Scientist: The target is 2,3-bisphosphoglycerate-dependent phosphoglycerate mutase from Rhodobacterales: MSKTLIVMRHAKSSWDFPFDDFDRPLNARGYKAANALGDWLRTQNLAPDETFCSAAKRAQETGAGLDLSIALTQIKPLYMSSPDTLLDHVHQAKGDTVLVIAHNPGIGEFVENLAANAPNHERFFDYPSGATTVFECDITDWRDLTWSSAKVVQFVIPRELP

The starting minibinder is: NELDEYLATESPEEEQEEEDQEMLEALEKALEKSTKEYGKKEFAEKFVPYIAQQIIMAAYNQDISEEAAEKGLKILMKVYKEYMAQ

A model of the two together, with the target as the first chain:
Amino acid sequence: MSKTLIVMRHAKSSWDFPFDDFDRPLNARGYKAANALGDWLRTQNLAPDETFCSAAKRAQETGAGLDLSIALTQIKPLYMSSPDTLLDHVHQAKGDTVLVIAHNPGIGEFVENLAANAPNHERFFDYPSGATTVFECDITDWRDLTWSSAKVVQFVIPRELP
Amino acid sequence: NELDEYLATESPEEEQEEEDQEMLEALEKALEKSTKEYGKKEFAEKFVPYIAQQIIMAAYNQDISEEAAEKGLKILMKVYKEYMAQ
């Protein structure tokens, strides 16, 4: 049996210069990208049953724009988190299709370190806003997820979506 | 169409330059707008630190390049010095 892990960097954010980075929202392009990513997940028959979403406003708005059937989590430790912190949270997952939404540089490092083989796509390595990796994990318990073990089955960036 | 496909495969360097320019333009606009809404000293004391924090965190999050962050912070410091001299 396998598990699915979907790892997404929040979409493009506003430069309205709010007084706190934590509260910086998406811009119009970012909101459109989040909607497109949600539509893409549905066309791929990818329905997350659990989320680990940074509590930062831009991550929450990215998740909201996906129009998921489940509620988003709000996890403050995922704001600017390291790859190890991201893995620690994924190890606590109980679902079969888990979505993570967080920030660079940690989320880009996380996907690069987790991948058994990097996809043939140059943007996998700089992980732009909205970048999304779908992993197939040959595990039955999320606690068994290890570095260099997850198969990248899809990688997409918003510019590539309809 | 080929144009849409071309844009979808923009190089990382070109995309980064767009993000950097968007931040710097927004910074200039925010500085112009905020000084009309606040006195110069009030702006320098209350808002410059938050804008600086946002720029630094954006560079850390790789939303902008370190070069763009340095430029933005130089603009902020120049404005700060000018306003506090008033």

Colleague: Every structure and binding change here is a computed prediction, not an observation.

Scientist: Binder Leu7 has no stable target contact, and Glu10 grazes target Arg159. For binding, is Leu7Lys+Glu10Asp an upgrade or a downgrade?

Colleague: Neither; a predicted sideways move, so the start remains the parent sequence. Asp10 keeps the negative charge and rests against target Arg159, while Lys7 finds no lasting partner.

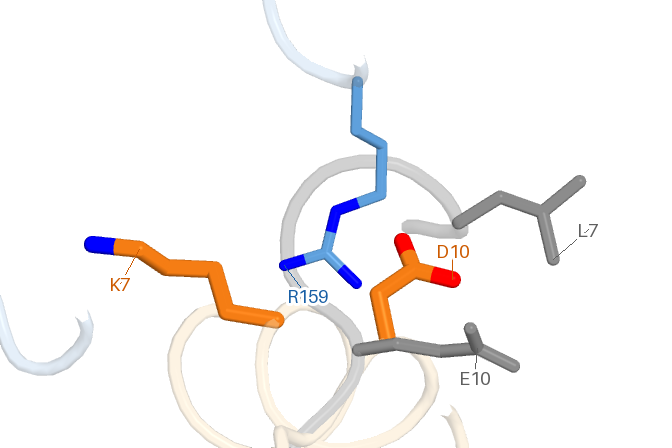
Leu7Lys+Glu10Asp with target Arg159; old side chains are gray, new ones orange and target residues blue. Here and below, any dashes link polar atoms that lie close in one sampled model; a bond that most other predictions lack is treated as absent in the text.

Scientist: Neither Leu7 in the binder's first helix nor Phe47 in its third steadily touches the target. Does Leu7Glu+Phe47Met improve complementarity?

Colleague: No, predicted binding is about unchanged. Met47 meets target Pro18 and Glu7 brushes target Arg159, apparently too little to matter.

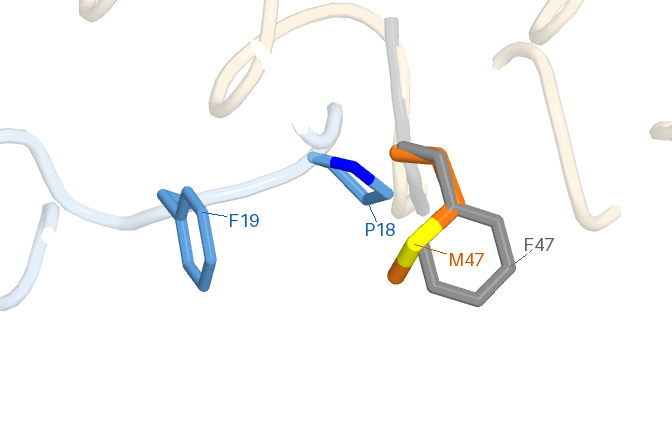
Phe47Met with target Pro18 and Phe19.

Scientist: Binder loop residue Gln62 lies against target Asn104 and Pro105, hydrogen bonding to the former. Tell me whether Gln62Leu affects binding.

Colleague: It doesn't appear to in the predictions. Leucine keeps the packing without the hydrogen bond, while binder Glu10 and Glu22 gain contacts. That bond may be dispensable, or compensated for.

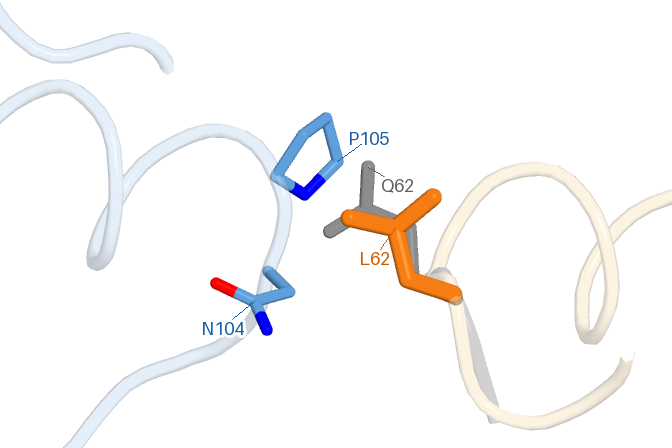
Gln62Leu with target Asn104 and Pro105.

Scientist: In the binder's second helix, Glu15 forms salt bridges with target Arg123 and Arg159, and Glu22 with target Arg29. Would Glu15Gly+Glu22Ala be expected to raise or lower binding?

Colleague: Lower it, most likely. Gly15 makes a backbone hydrogen bond to target Lys12 and Ala22 skims target Trp15, but the bridges vanish. Lost charge pairing is a plausible cause, and glycine may also loosen the helix.

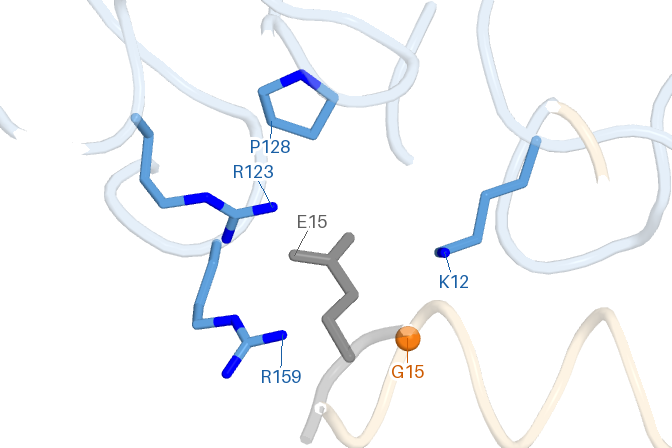
Glu15Gly with target Lys12, Arg123 and Arg159.

Scientist: Ser11, in a binder loop, has no regular target partner. Does Ser11Lys show enhanced predicted affinity over the parent sequence?

Colleague: No, diminished. Lys11 has no regular partner either, so the contacts don't explain the drop.

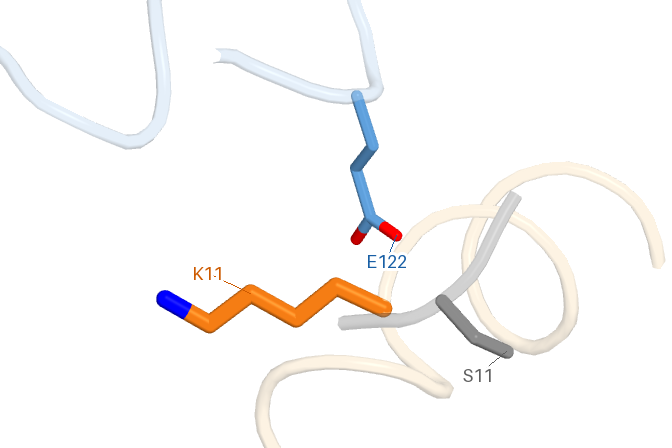
Ser11Lys with target Glu122.

Scientist: Glu18, in the binder's second helix, makes no lasting target contact. Is Glu18Phe an upgrade or a downgrade?

Colleague: A predicted upgrade, and this variant becomes the parent sequence. Phe18 only grazes target Arg29, but binder Leu3 and Tyr6 now lean on that arginine, and Tyr6 makes a backbone hydrogen bond to target Arg159. The benefit may be indirect, through the seating of the first helix.

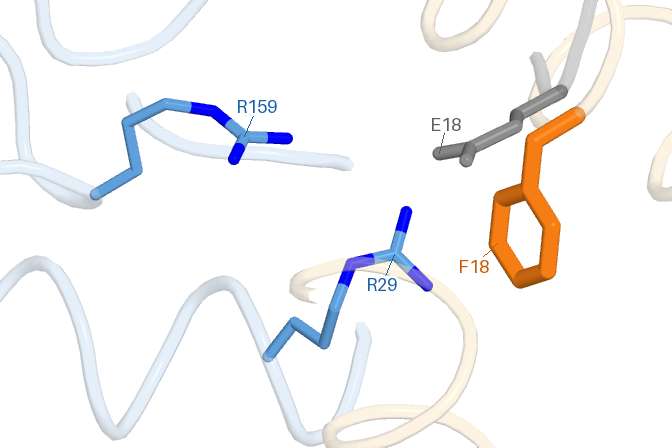
Glu18Phe with target Arg29 and Arg159.

Scientist: Binder Glu10 now lacks a steady partner, and Tyr50, in the third helix, just reaches target Pro18. Does Glu10Leu+Tyr50Ser improve complementarity?

Colleague: Yes, predicted binding improves, and both replacements carry forward. Leu10's backbone hydrogen bonds to target Arg159, and Ser50 brushes target Pro18 and Phe19. Binder Asp4 bridges to target Lys32, and binder Leu7 and Glu19 engage target Arg29, while the Leu3 and Tyr6 contacts go. The binder seems to settle differently, though neither replacement can be credited alone.

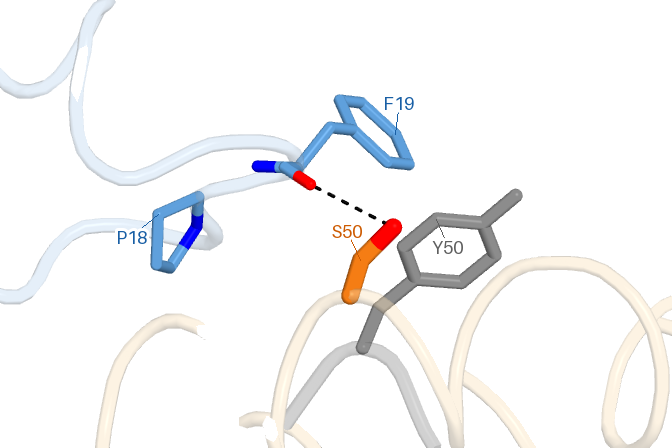
Tyr50Ser with target Pro18 and Phe19.

Scientist: In the binder's third helix, Phe47 has no stable contact and Ala58 rests on target Trp15. Tell me whether Phe47Val+Ala58Gly affects binding.

Colleague: It seems to: computed binding improves, giving a new parent sequence. Val47 has no stable contact and Gly58 hardly reaches the tryptophan, but binder Ser50 and Gln54 gain hydrogen bonds to the backbone of target Pro18. Gln54 also trades contact with target Arg24 for Asp20. Together, the smaller residues may let the helix sit closer to this target loop.

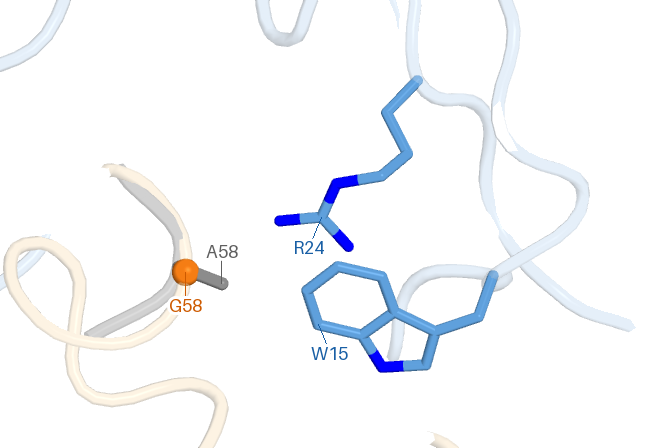
Ala58Gly with target Trp15 and Arg24.

Scientist: Binder Leu7 touches target Arg29 and makes a backbone hydrogen bond to target Arg159; binder Ile51 sits against target Phe17. Does Leu7Trp+Ile51Trp enhance predicted affinity?

Colleague: No, it diminishes it. Both tryptophans keep those contacts, but binder Ser50 and Gln53 lose hydrogen bonds to the target backbone at Pro18 and Asp21. Target Phe17 also exchanges binder Ala30 for Ile55. The added bulk may disturb the fit along that loop.

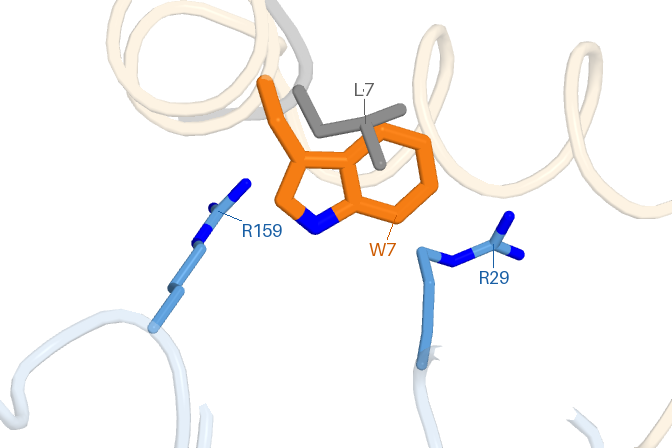
Leu7Trp with target Arg29 and Arg159.

Scientist: Binder Phe18 skims target Arg29. Binder Gln54 lies along target Phe17, Pro18, Asp20 and Asp21, hydrogen bonding to Pro18's backbone. Would Phe18Leu+Gln54Arg be expected to raise or lower binding?

Colleague: Most likely lower it. Leu18 has no steady contact. Arg54 bonds to the target backbone at Asp16 and Phe19 but brings its positive charge near target Arg24, so repulsion may outweigh the new bonds. Binder Gln62 also loses its backbone bond to target Arg9.

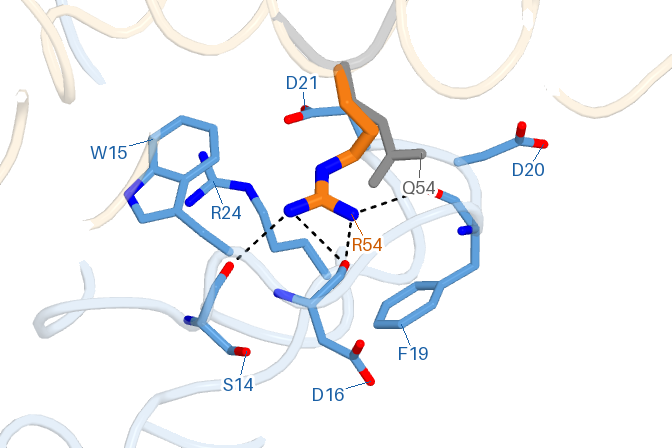
Gln54Arg with target Asp16, Phe19, Asp20, Asp21 and Arg24.

Scientist: In the binder's second helix, Glu19 forms a salt bridge with target Lys12, and Ala26 touches target Trp15. Is Glu19Asp+Ala26Gly an upgrade or a downgrade?

Colleague: Neither, by prediction, so the parent sequence stays. Asp19 bridges to both target Lys12 and Arg29, while Gly26 only grazes target Trp15 and Phe17. Extra charge pairing may offset lighter packing.

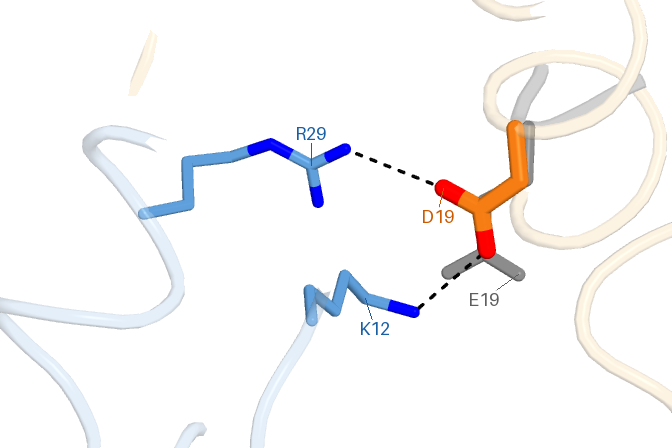
Glu19Asp with target Lys12 and Arg29.

Scientist: Binder Lys33 has no lasting target contact, while Tyr60, in the third helix, lies on target Met80 and Pro105. Does Lys33Glu+Tyr60Phe improve complementarity?

Colleague: No, modelled binding is much the same. Glu33 finds no partner, Phe60 keeps both contacts, and binder Asn61 gains a hydrogen bond to target Arg58. On this nonpolar patch, the ring probably matters more than the hydroxyl.

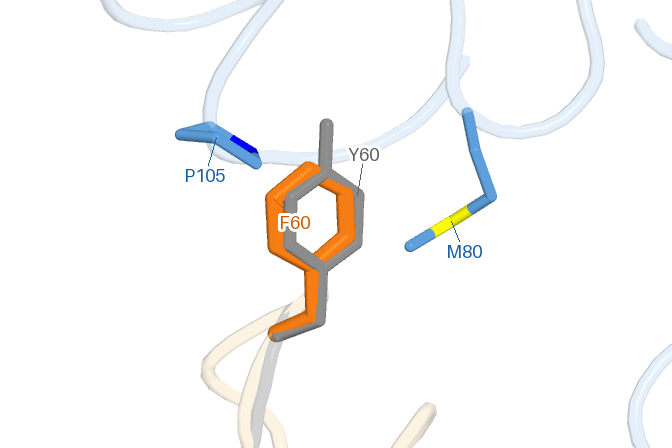
Tyr60Phe with target Met80 and Pro105.

Scientist: In the binder's loops, Tyr38 brushes target Phe19, and Asp63 forms salt bridges with target Arg9 and Arg24. Tell me whether Tyr38Phe+Asp63Glu affects binding.

Colleague: It isn't predicted to. Phe38 settles on target Phe19, and Glu63 pairs with target Arg24 and Arg58. This arginine cluster seems to accommodate either acid.

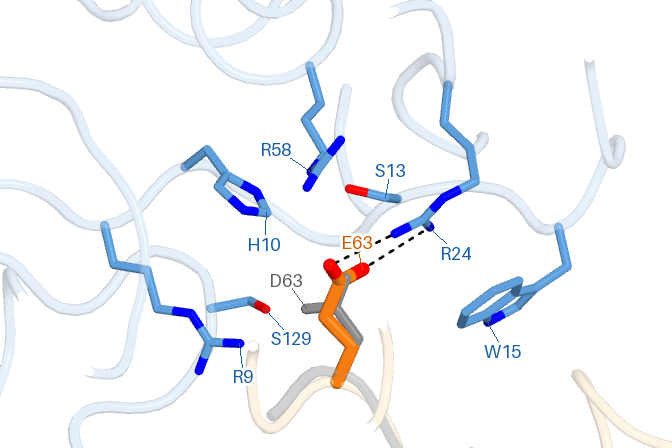
Asp63Glu with target Arg9, Arg24 and Arg58.

Scientist: Binder Met23 rests on target Trp15 and Phe17. Binder Asn61 touches target Met80 and hydrogen bonds to target His10 and, through its backbone, Arg9. Does Met23Phe+Asn61Gln show enhanced predicted affinity?

Colleague: No, comparable. Phe23 keeps both aromatic partners. Gln61 keeps the backbone bond, but otherwise shifts to hydrogen bonds with target Arg58 and Tyr79's backbone, lying against target His103 and Asn104. It looks like an even exchange.

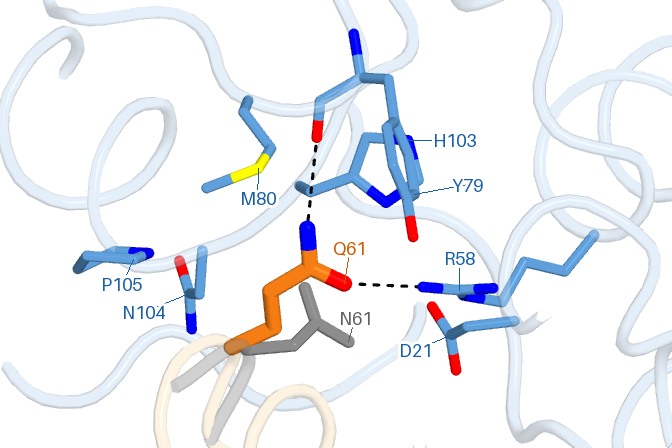
Asn61Gln with target Arg58, Tyr79, Met80, His103 and Asn104.

Scientist: Binder Tyr38 still grazes target Phe19, and Gln54 still lines the target loop around Pro18. Would Tyr38Phe+Gln54Arg be expected to raise or lower binding?

Colleague: Lower it, most likely. Phe38 has no stable contact, Arg54 again approaches target Arg24, and binder Ser50 and Gln62 each lose a hydrogen bond. Both variants containing Arg54 fare worse, whereas Tyr38Phe is tolerated in another pairing, which casts suspicion on the arginine without isolating it.

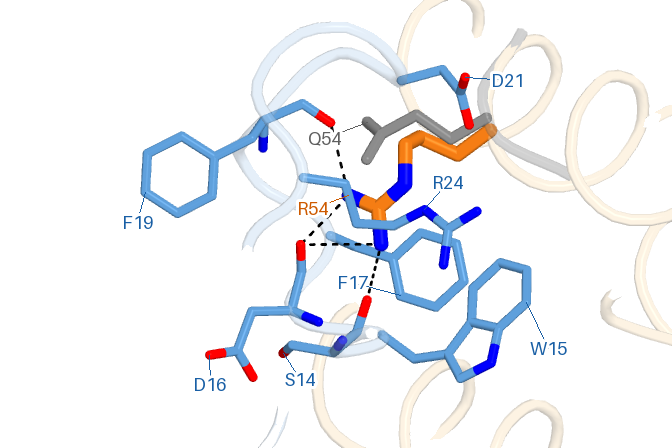
Gln54Arg with target Trp15, Asp16, Phe17, Phe19 and Arg24.

Scientist: Binder Ile51 touches target Phe17, and Asp63 pairs with target Arg9 and Arg24. Is Ile51Trp+Asp63Trp an upgrade or a downgrade?

Colleague: A predicted downgrade. Trp51 keeps its partner, and Trp63 spreads over target Ser13, Ser14, Trp15 and Arg24 but cannot form salt bridges. Binder Ser50 and Gln53 lose bonds to the target backbone, as in the other Trp51 variant. Lost charge, excess bulk or both could be responsible.

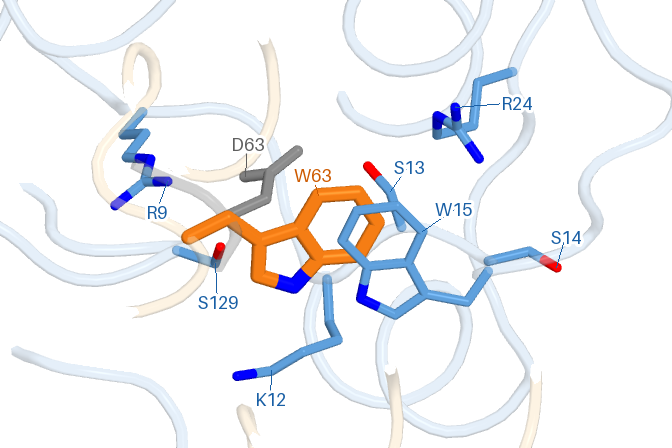
Asp63Trp with target Arg9, Ser13, Ser14, Trp15 and Arg24.

Scientist: Which variant ranks best overall?

Colleague: Glu10Leu+Glu18Phe+Phe47Val+Tyr50Ser+Ala58Gly, which is predicted to bind far better than the start and has a confidently modelled interface: NELDEYLATLSPEEEQEFEDQEMLEALEKALEKSTKEYGKKEFAEKVVPSIAQQIIMGAYNQDISEEAAEKGLKILMKVYKEYMAQ

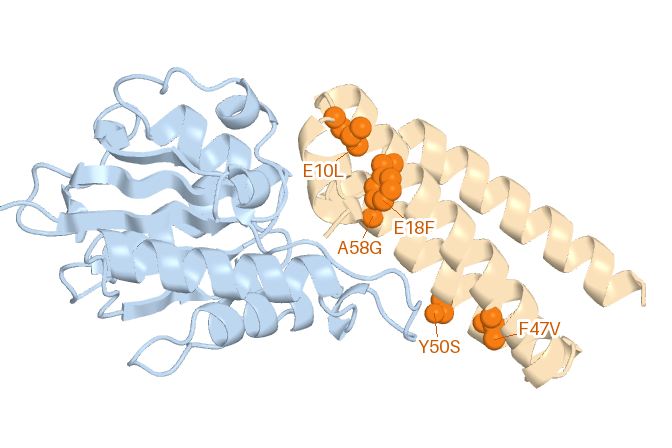
The whole final complex, with the target pale blue, the binder pale orange and side chains that differ from the start as orange spheres.

Scientist: What does this target want from a binder?

Colleague: The predictions favor acids facing its basic residues: binder Asp4 at target Lys32, Glu15 at Arg123, Glu19 at Lys12, Glu22 at Arg29, and Asp63 at Arg9 and Arg24. Either acid seems acceptable at binder positions 19 and 63.

They also favor nonpolar cover for target Trp15 and Phe17, from binder Met23, Ala26, Leu27, Ala30, Ile51 and Ile64. Binder Met57 and an aromatic ring at 60 cover target Met80, beside a hydrogen-bonding amide at 61. Along the target loop from Pro18 to Asp21, binder Ser50, Gln53 and Gln54 bond to the backbone, a fit that accompanies smaller residues at 47, 50 and 58. Binder Phe18 appears to help indirectly.

The predictions argue against stripping the binder's acids at 15 and 22 together, against lysine at 11, and, on the evidence of paired replacements, against arginine at 54 and tryptophan at 51 or 63.